Substitutions in a nanobody designed against Gp197

The target is Gp197 from Wphvirus, or possibly one domain of it: MSIRTNSQKAIQDACDVVSELIRIEQHVKDAKHLINTYVDDINTPKYDGIMQSLEKALIKIDRLGDKL

The starting binder is this nanobody: QWQLVESGGGLVQAGGSLRLSCTASGFPSNRNRRGWYRQTAGNEREWVALIWRGGFTIYADSVKGRFTISRDNAKNTVYLQMNSLKPEDTAVYYCTARFVYDRGFYIEYWGQGTPVTVSS

Computed backbone of the complex, before any changes:
Amino acid sequence: MSIRTNSQKAIQDACDVVSELIRIEQHVKDAKHLINTYVDDINTPKYDGIMQSLEKALIKIDRLGDKL
Amino acid sequence: QWQLVESGGGLVQAGGSLRLSCTASGFPSNRNRRGWYRQTAGNEREWVALIWRGGFTIYADSVKGRFTISRDNAKNTVYLQMNSLKPEDTAVYYCTARFVYDRGFYIEYWGQGTPVTVSS
Repeated sequence: MSIRTNSQKAIQDACDVVSELIRIEQHVKDAKHLINTYVDDINTPKYDGIMQSLEKALIKIDRLGDKL
Repeated sequence: QWQLVESGGGLVQAGGSLRLSCTASGFPSNRNRRGWYRQTAGNEREWVALIWRGGFTIYADSVKGRFTISRDNAKNTVYLQMNSLKPEDTAVYYCTARFVYDRGFYIEYWGQGTPVTVSS
């Protein structure tokens, strides 16, 4: 079925936006991996703060999908 | 503790269908984002289909219209119905579950993978 109404187009646009958010999610996961690969001292408040901020971003992306 | 077990993979001819299952155990709730990823030889894992706790779903462009993700909360199980399979769908399929704790932590769990081979 390839025919779309205005409502179906809006749903498809939302799916496209969420698909882009999943690509952003992967970038955040890659950033966490790079930090863990290249940071020698993980027992610092700076490391904890950075990792917590990245985790909050991942949670927000997860919860945006729940609103749809 | 927290475990995801995939099943349903195997060998199938092009044009055929398979249904993958992913049962979670040790989880207090089946209201988390679930999903399927796949990995072909020499490539990184790529997302295939995701389902949120409210039922919202998204599909990768390469599988849209052919694959359907669904969940059965009573069985704590997520399914991937794969129709009109192509040789390009040959991969190891991994299921995931994401959980968010009260303190703002999230944890993402992965199954061990179930191989799918689609022959021409």

The site is almost entirely helical. On the target, Cys15, Val18, Ile22 and the terminal Leu68 form a nonpolar patch, while Leu58 and Ile59 lie among the charged Glu25, Lys29, Glu55, Asp62 and Asp66. The nanobody covers the patch mainly with CDR2 and meets the charged region mainly with CDR1 and CDR3. Numbering is sequential along each chain, not by an antibody scheme.

All structures and effects here come from comparing predicted interfaces, and none is measured. Each mutant is made from the template, the best design so far.

What happens when Arg98Ser shortens a CDR3 side chain?

Prediction: Computed binding goes up, and this mutant becomes the template. Arg98 forms salt bridges with target Glu25 and Asp62 but also sits near the positive target Lys29. Serine hydrogen-bonds to Asp62, and binder Tyr106 now rests against Lys29. Relief from repulsion or crowding may outweigh the lost salt bridges.

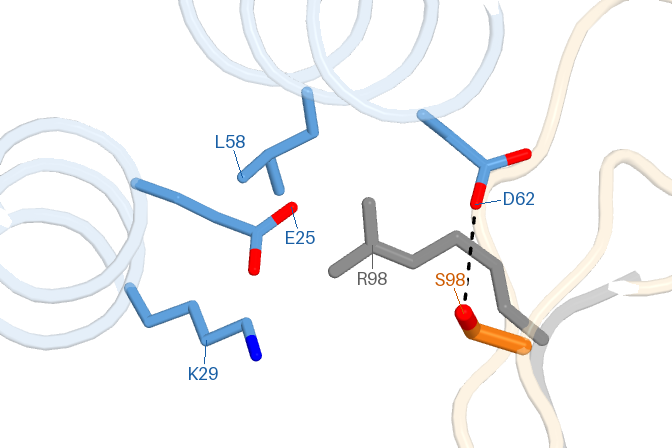
Arg98Ser near target Glu25, Lys29 and Asp62, with the old side chain gray, the new one orange and target residues blue. Dashes in these pictures mark polar contacts in a single prediction; a bond that most other predictions lack is treated as absent in the text.

How does Trp52Ser in CDR2 fare?

Prediction: It ranks far lower. Tryptophan lies against target Val18, Ile22, Gly65 and Asp66 and hydrogen-bonds to the backbone of Asp62. The serine mutant cannot be placed reliably on the target, plausibly because so small a side chain leaves the nonpolar patch uncovered.

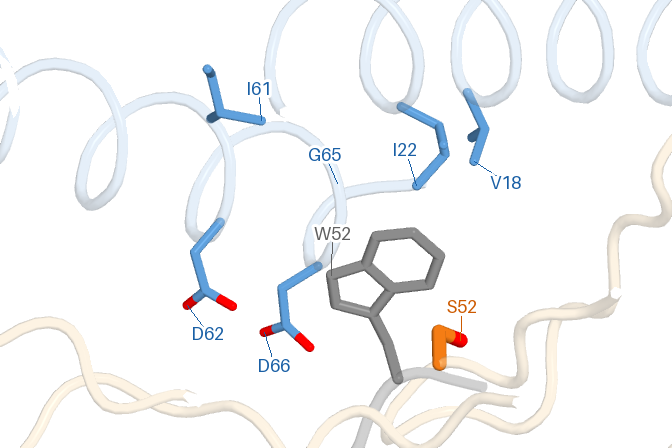
Trp52Ser with target Val18, Ile22, Gly65 and Asp66.

What does Val100Phe do in CDR3?

Prediction: The ranking hardly moves, so valine stays. Phenylalanine keeps the contact with target Ile59 and also reaches Arg63. Binder Tyr106 meanwhile gains contact with target Ile59 but loses its packing against Lys29 and its backbone hydrogen bond to Glu55. The gains and losses may cancel.

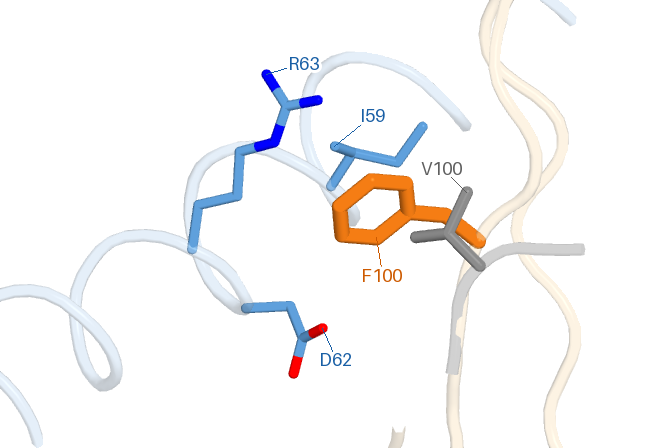
Val100Phe beside target Ile59, Asp62 and Arg63.

What follows when Phe56Met replaces a CDR2 ring with a flexible chain?

Prediction: The mutant scores below the template. Both side chains touch target Cys15, Val18 and Leu68. Elsewhere, binder Trp47 loses target Ser19, while binder Tyr106 gains a hydrogen bond to target Glu25. These contacts do not clearly explain the drop, though a rigid ring may fill the patch better.

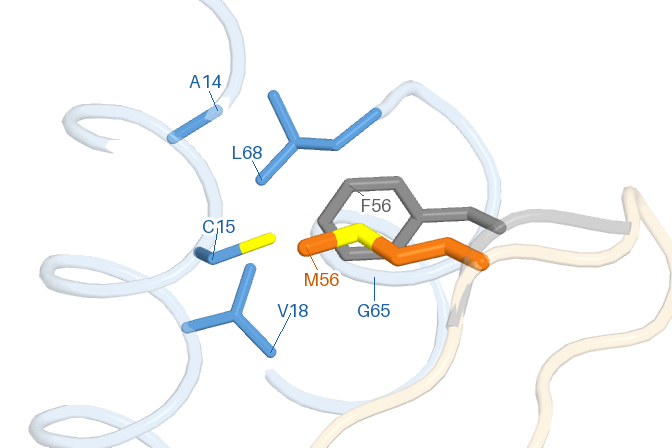
Phe56Met with target Cys15, Val18 and Leu68.

Where does Trp52Phe, a smaller aromatic residue in CDR2, rank?

Prediction: It ranks higher and is carried forward. Phenylalanine gives up the contact with target Asp66 and the bond to the Asp62 backbone, but keeps Val18, Ile22 and Gly65 and adds Leu68. Binder Phe56 gains contact with target Ala14 and a backbone-to-backbone hydrogen bond with Leu68, and binder Tyr106 bonds to target Glu25. The smaller ring seems to let CDR2 settle against the end of the target chain.

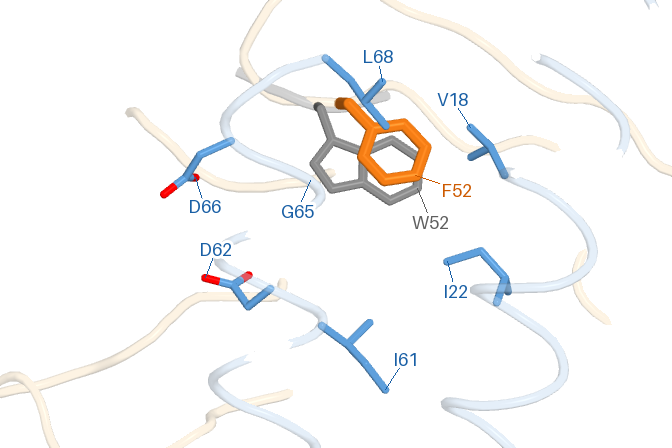
Trp52Phe among target Val18, Ile22, Gly65 and Leu68.

What is the effect of Ile58Lys in CDR2?

Prediction: Predicted affinity falls sharply. Isoleucine rests on target Val18. Lysine keeps that contact, extends to target Ser19 and Ile22 and hydrogen-bonds to Ser19, while binder Phe52 loses its hold on Ile22. The longer side chain probably disturbs its neighbour's packing, and a charge is costly to bury against nonpolar residues.

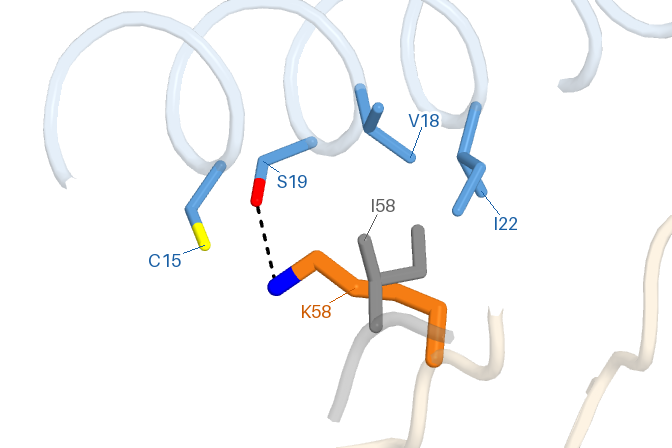
Ile58Lys near target Val18, Ser19 and Ile22.

How does the interface respond to Arg33Tyr in CDR1?

Prediction: The predicted effect is strongly negative. Arg33 forms a salt bridge with target Glu25, despite lying near the positive Lys29. With tyrosine, no dependable binding arrangement emerges. Losing the charge pair is a likely cause, although the ring may also fit poorly.

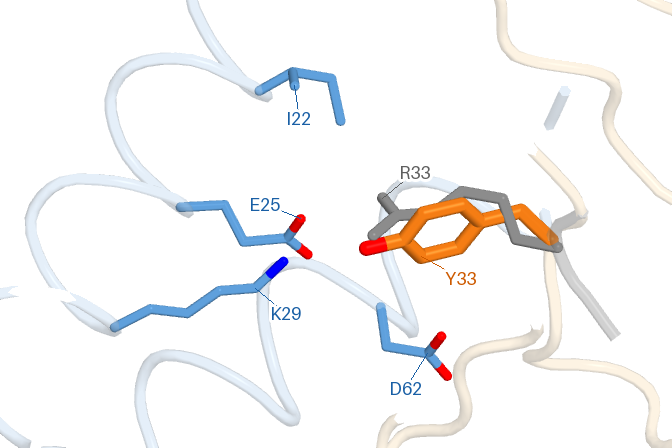
Arg33Tyr laid onto the template's pose, with target Ile22, Glu25 and Lys29.

What do Phe56Tyr in CDR2 and Glu108Ser in CDR3 do together?

Prediction: Computed binding goes down a long way. Tyr56 keeps target Val18 and Leu68 but loses Ala14, Cys15 and the backbone bond with Leu68. At binder position 108, a salt bridge to target Lys29 becomes a hydrogen bond. The hydroxyl on the nonpolar patch, the lost charge or both could be responsible.

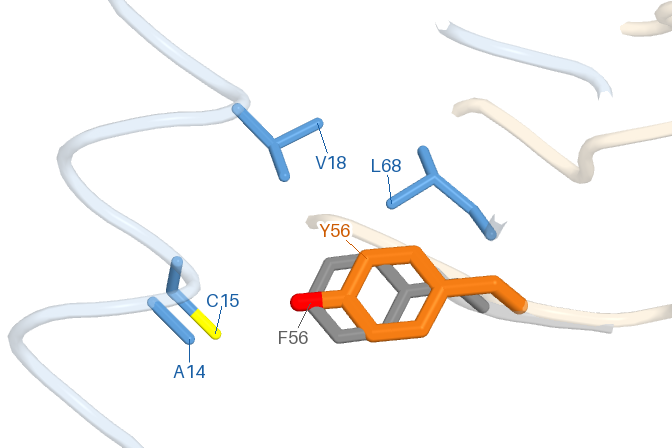
Phe56Tyr with target Ala14, Cys15, Val18 and Leu68.

What comes of Tyr106Asn in CDR3?

Prediction: The mutant scores far below the template. Tyrosine spans target Lys29, Leu58 and Asp62, hydrogen-bonds to Glu25 and uses its backbone to bond to Glu55. The mutant's position on the target is uncertain. Asparagine is probably too short to bridge these residues as the ring and its hydroxyl do.

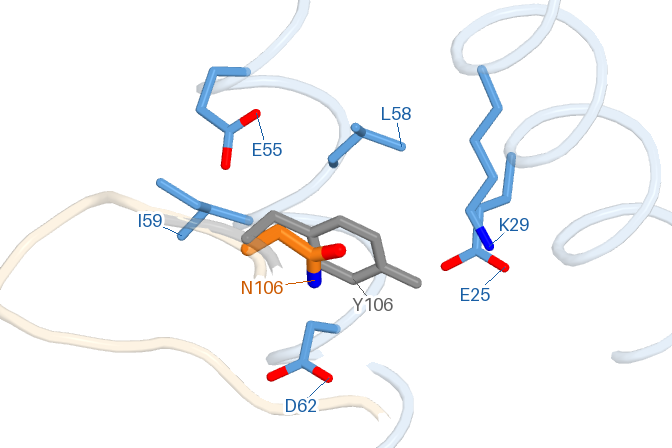
Tyr106Asn among target Glu25, Lys29, Glu55, Leu58 and Asp62.

How do Arg53Ser and Gly54Arg, which move an arginine one step along CDR2, compare with the template?

Prediction: Predicted affinity rises, and both substitutions join the template. Arg53 forms salt bridges with target Asp62 and Asp66, whereas Gly54 only grazes target Leu68. Afterwards, Ser53 and Arg54 both hydrogen-bond to the backbone of target Asp66, and Arg54 lies along target Lys67 and Leu68. This grip on the chain end may more than repay the lost salt bridges, but neither substitution is tested alone.

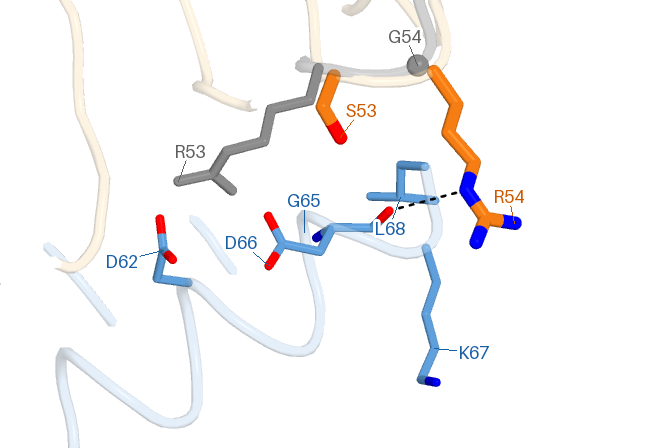
Arg53Ser and Gly54Arg beside target Asp62, Asp66, Lys67 and Leu68.

What happens if Phe52Trp restores tryptophan to this altered CDR2?

Prediction: It ranks lower, and phenylalanine stays. Tryptophan regains target Asp66 and the bond to the Asp62 backbone but loses Ile22 and Leu68. Binder Ser53 loses its bond to target Asp66, and binder Arg54 comes away from target Lys67 and Leu68. Binder Arg33 gains a salt bridge to target Asp62, while binder Arg31 nears the like-charged target Arg63. Again, the larger ring appears to hinder the fit at the chain end.

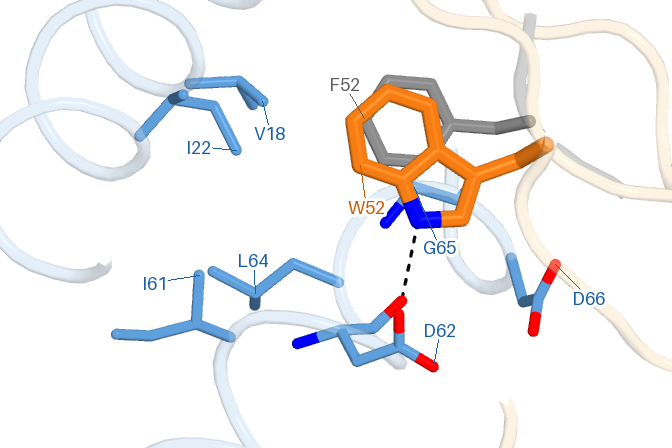
Phe52Trp with target Val18, Ile22, Asp62 and Asp66.

How does Ile58Tyr in CDR2 fare?

Prediction: The predicted effect is negative. Tyrosine keeps target Val18 but trades Cys15 for contact and a hydrogen bond with Ser19. As with lysine here, binder Phe52 loses target Ile22, which suggests that a larger residue unsettles nearby packing even without a charge.

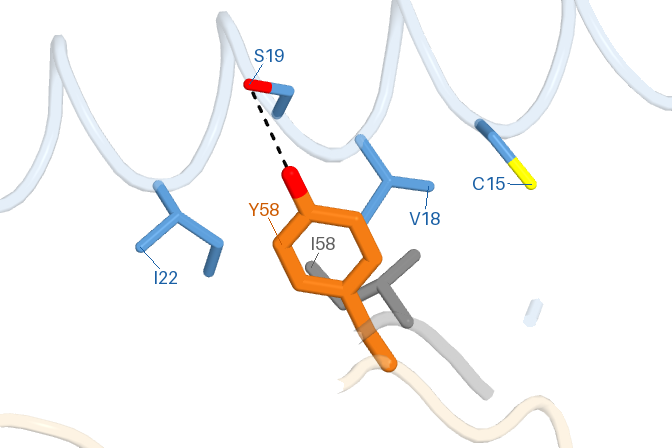
Ile58Tyr near target Cys15, Val18, Ser19 and Ile22.

What results from pairing Phe52Glu with Phe56Val in CDR2?

Prediction: Predicted affinity falls steeply. Between them, the two rings cover target Ala14, Cys15, Val18, Ile22, Gly65 and Leu68, and without them the complex cannot be modelled with confidence. Glutamate brings charge to a nonpolar surface and valine offers less cover, so either or both may be to blame.

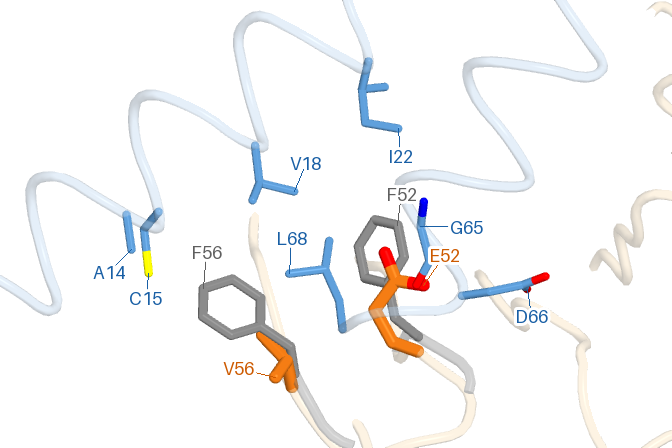
Phe52Glu and Phe56Val laid onto the template's pose, with target Cys15, Val18, Ile22 and Leu68.

What does Ile58Lys do now that CDR2 carries Ser53 and Arg54?

Prediction: Computed binding goes down again. Lysine reaches target Ser19 and Ile22 as before, bonding to Ser19, and gives up isoleucine's contact with Cys15. Binder Phe52 loses target Ile22, and binder Phe56 loses target Ala14. The added hydrogen bond apparently does not make up for disturbing the rings.

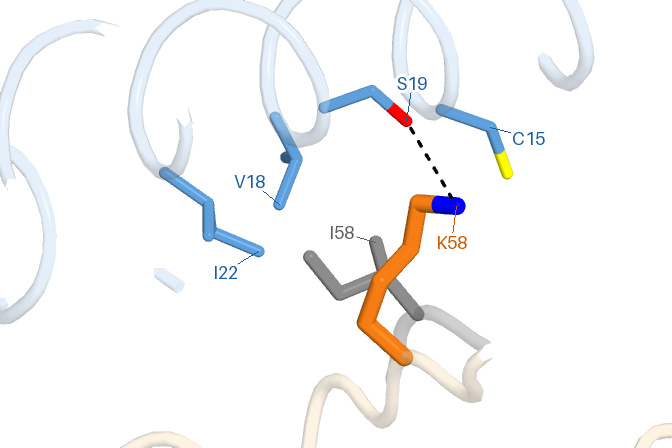
Ile58Lys with target Cys15, Val18, Ser19 and Ile22.

Where does the CDR3 pair Phe99Val and Tyr106Asn rank?

Prediction: It ranks lower than the template. Phe99 only brushes target Asp62, and valine makes no lasting contact. Asn106 hydrogen-bonds to Asp62 in place of tyrosine's broad network, and binder Val100 loses target Ile59. The earlier Tyr106Asn mutant points to the missing tyrosine as the likely cause. Because the template has changed too, the milder drop cannot be credited to Phe99Val.

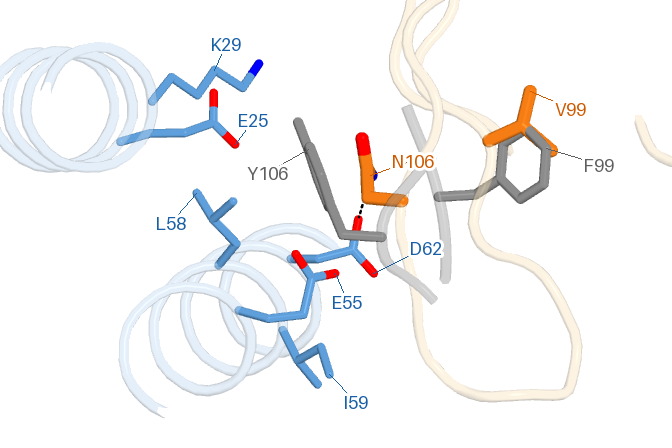
Phe99Val and Tyr106Asn near target Glu25, Lys29, Ile59 and Asp62.

What follows when Tyr106Asp and Glu108Lys alter the charges of CDR3?

Prediction: The mutant scores far below the template, with no trustworthy placement on the target. Aspartate removes the ring and would put a negative charge near target Glu25 and Asp62. Lysine would turn the salt bridge with target Lys29 into a repulsion. Both are plausible penalties, and their shares cannot be separated.

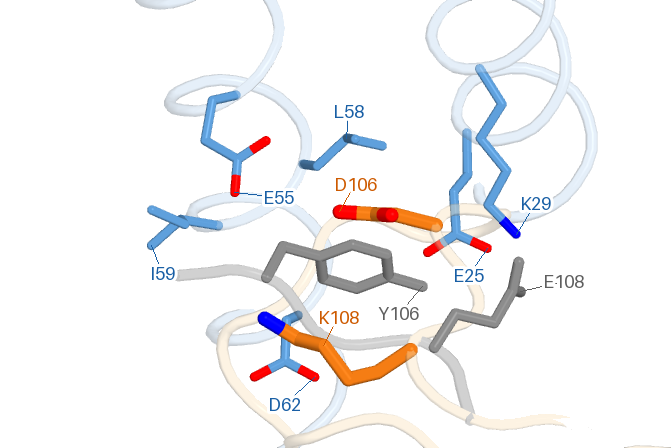
Tyr106Asp and Glu108Lys laid onto the template's pose, with target Glu25, Lys29 and Asp62.

What is the effect of Phe105Trp in CDR3?

Prediction: Computed binding is essentially unchanged, and phenylalanine is kept. Either ring only skims target Glu55 and Ile59, so the extra bulk probably has little to engage.

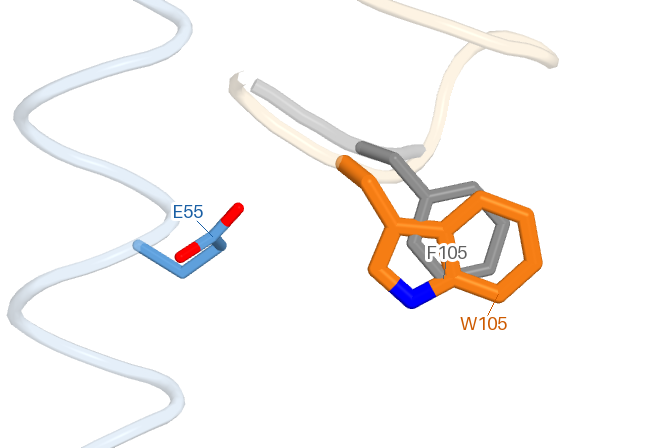
Phe105Trp beside target Glu55.

How does the interface respond to Arg54Asn in CDR2?

Prediction: Predicted affinity falls by a wide margin. Asparagine keeps the bond to the backbone of target Asp66 but no longer lies against Lys67 and Leu68. Binder Gly55 loses its backbone bond with target Leu68, binder Phe52 loses target Ile22, and binder Ser53 switches from the backbone of Asp66 to its side chain. Arginine's long side chain therefore seems to help seat the whole loop.

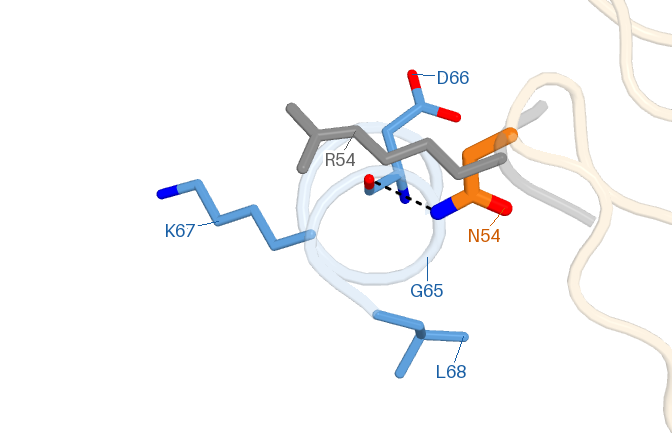
Arg54Asn with target Asp66, Lys67 and Leu68.

What does Ser53Asn do in CDR2?

Prediction: It ranks about level with the template, so serine stays. Serine hydrogen-bonds to the backbone of target Asp66, and asparagine bonds to that residue's side chain. One polar contact appears to stand in for the other.

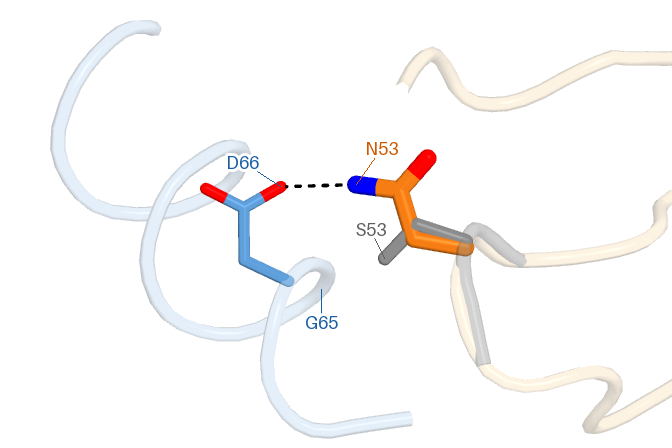
Ser53Asn beside target Gly65 and Asp66.

The best design carries Trp52Phe, Arg53Ser, Gly54Arg and Arg98Ser. It ranks far higher than the start, and its interface is predicted with moderate confidence.

Its sequence is: QWQLVESGGGLVQAGGSLRLSCTASGFPSNRNRRGWYRQTAGNEREWVALIFSRGFTIYADSVKGRFTISRDNAKNTVYLQMNSLKPEDTAVYYCTASFVYDRGFYIEYWGQGTPVTVSS

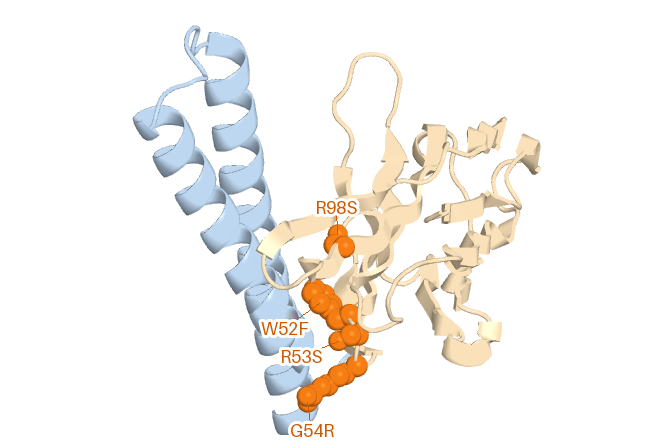
The whole final complex, with the target pale blue, the binder pale orange and the side chains that differ from the start as orange spheres.

Over the target's nonpolar patch, the predictions favor phenylalanine at binder positions 52 and 56 and a compact isoleucine at 58, with binder Trp47 and Leu50 resting on target Ile22. At the target's chain end, they favor a small polar residue at binder position 53 together with arginine at 54, where CDR2 also pairs its backbone with target Leu68.

In the charged region, they favor binder Arg33 opposite target Glu25, serine over arginine at binder position 98, and binder Tyr106 to combine packing with hydrogen bonding. Binder Glu108 complements target Lys29, though it is never changed alone. Binder positions 100 and 105 accept larger side chains without predicted gain.

The predictions argue against shrinking the aromatic anchors to small polar residues, bringing charge onto the nonpolar patch, and adding bulk at binder positions 52 or 58, where an extra hydrogen bond comes at the expense of neighbouring packing.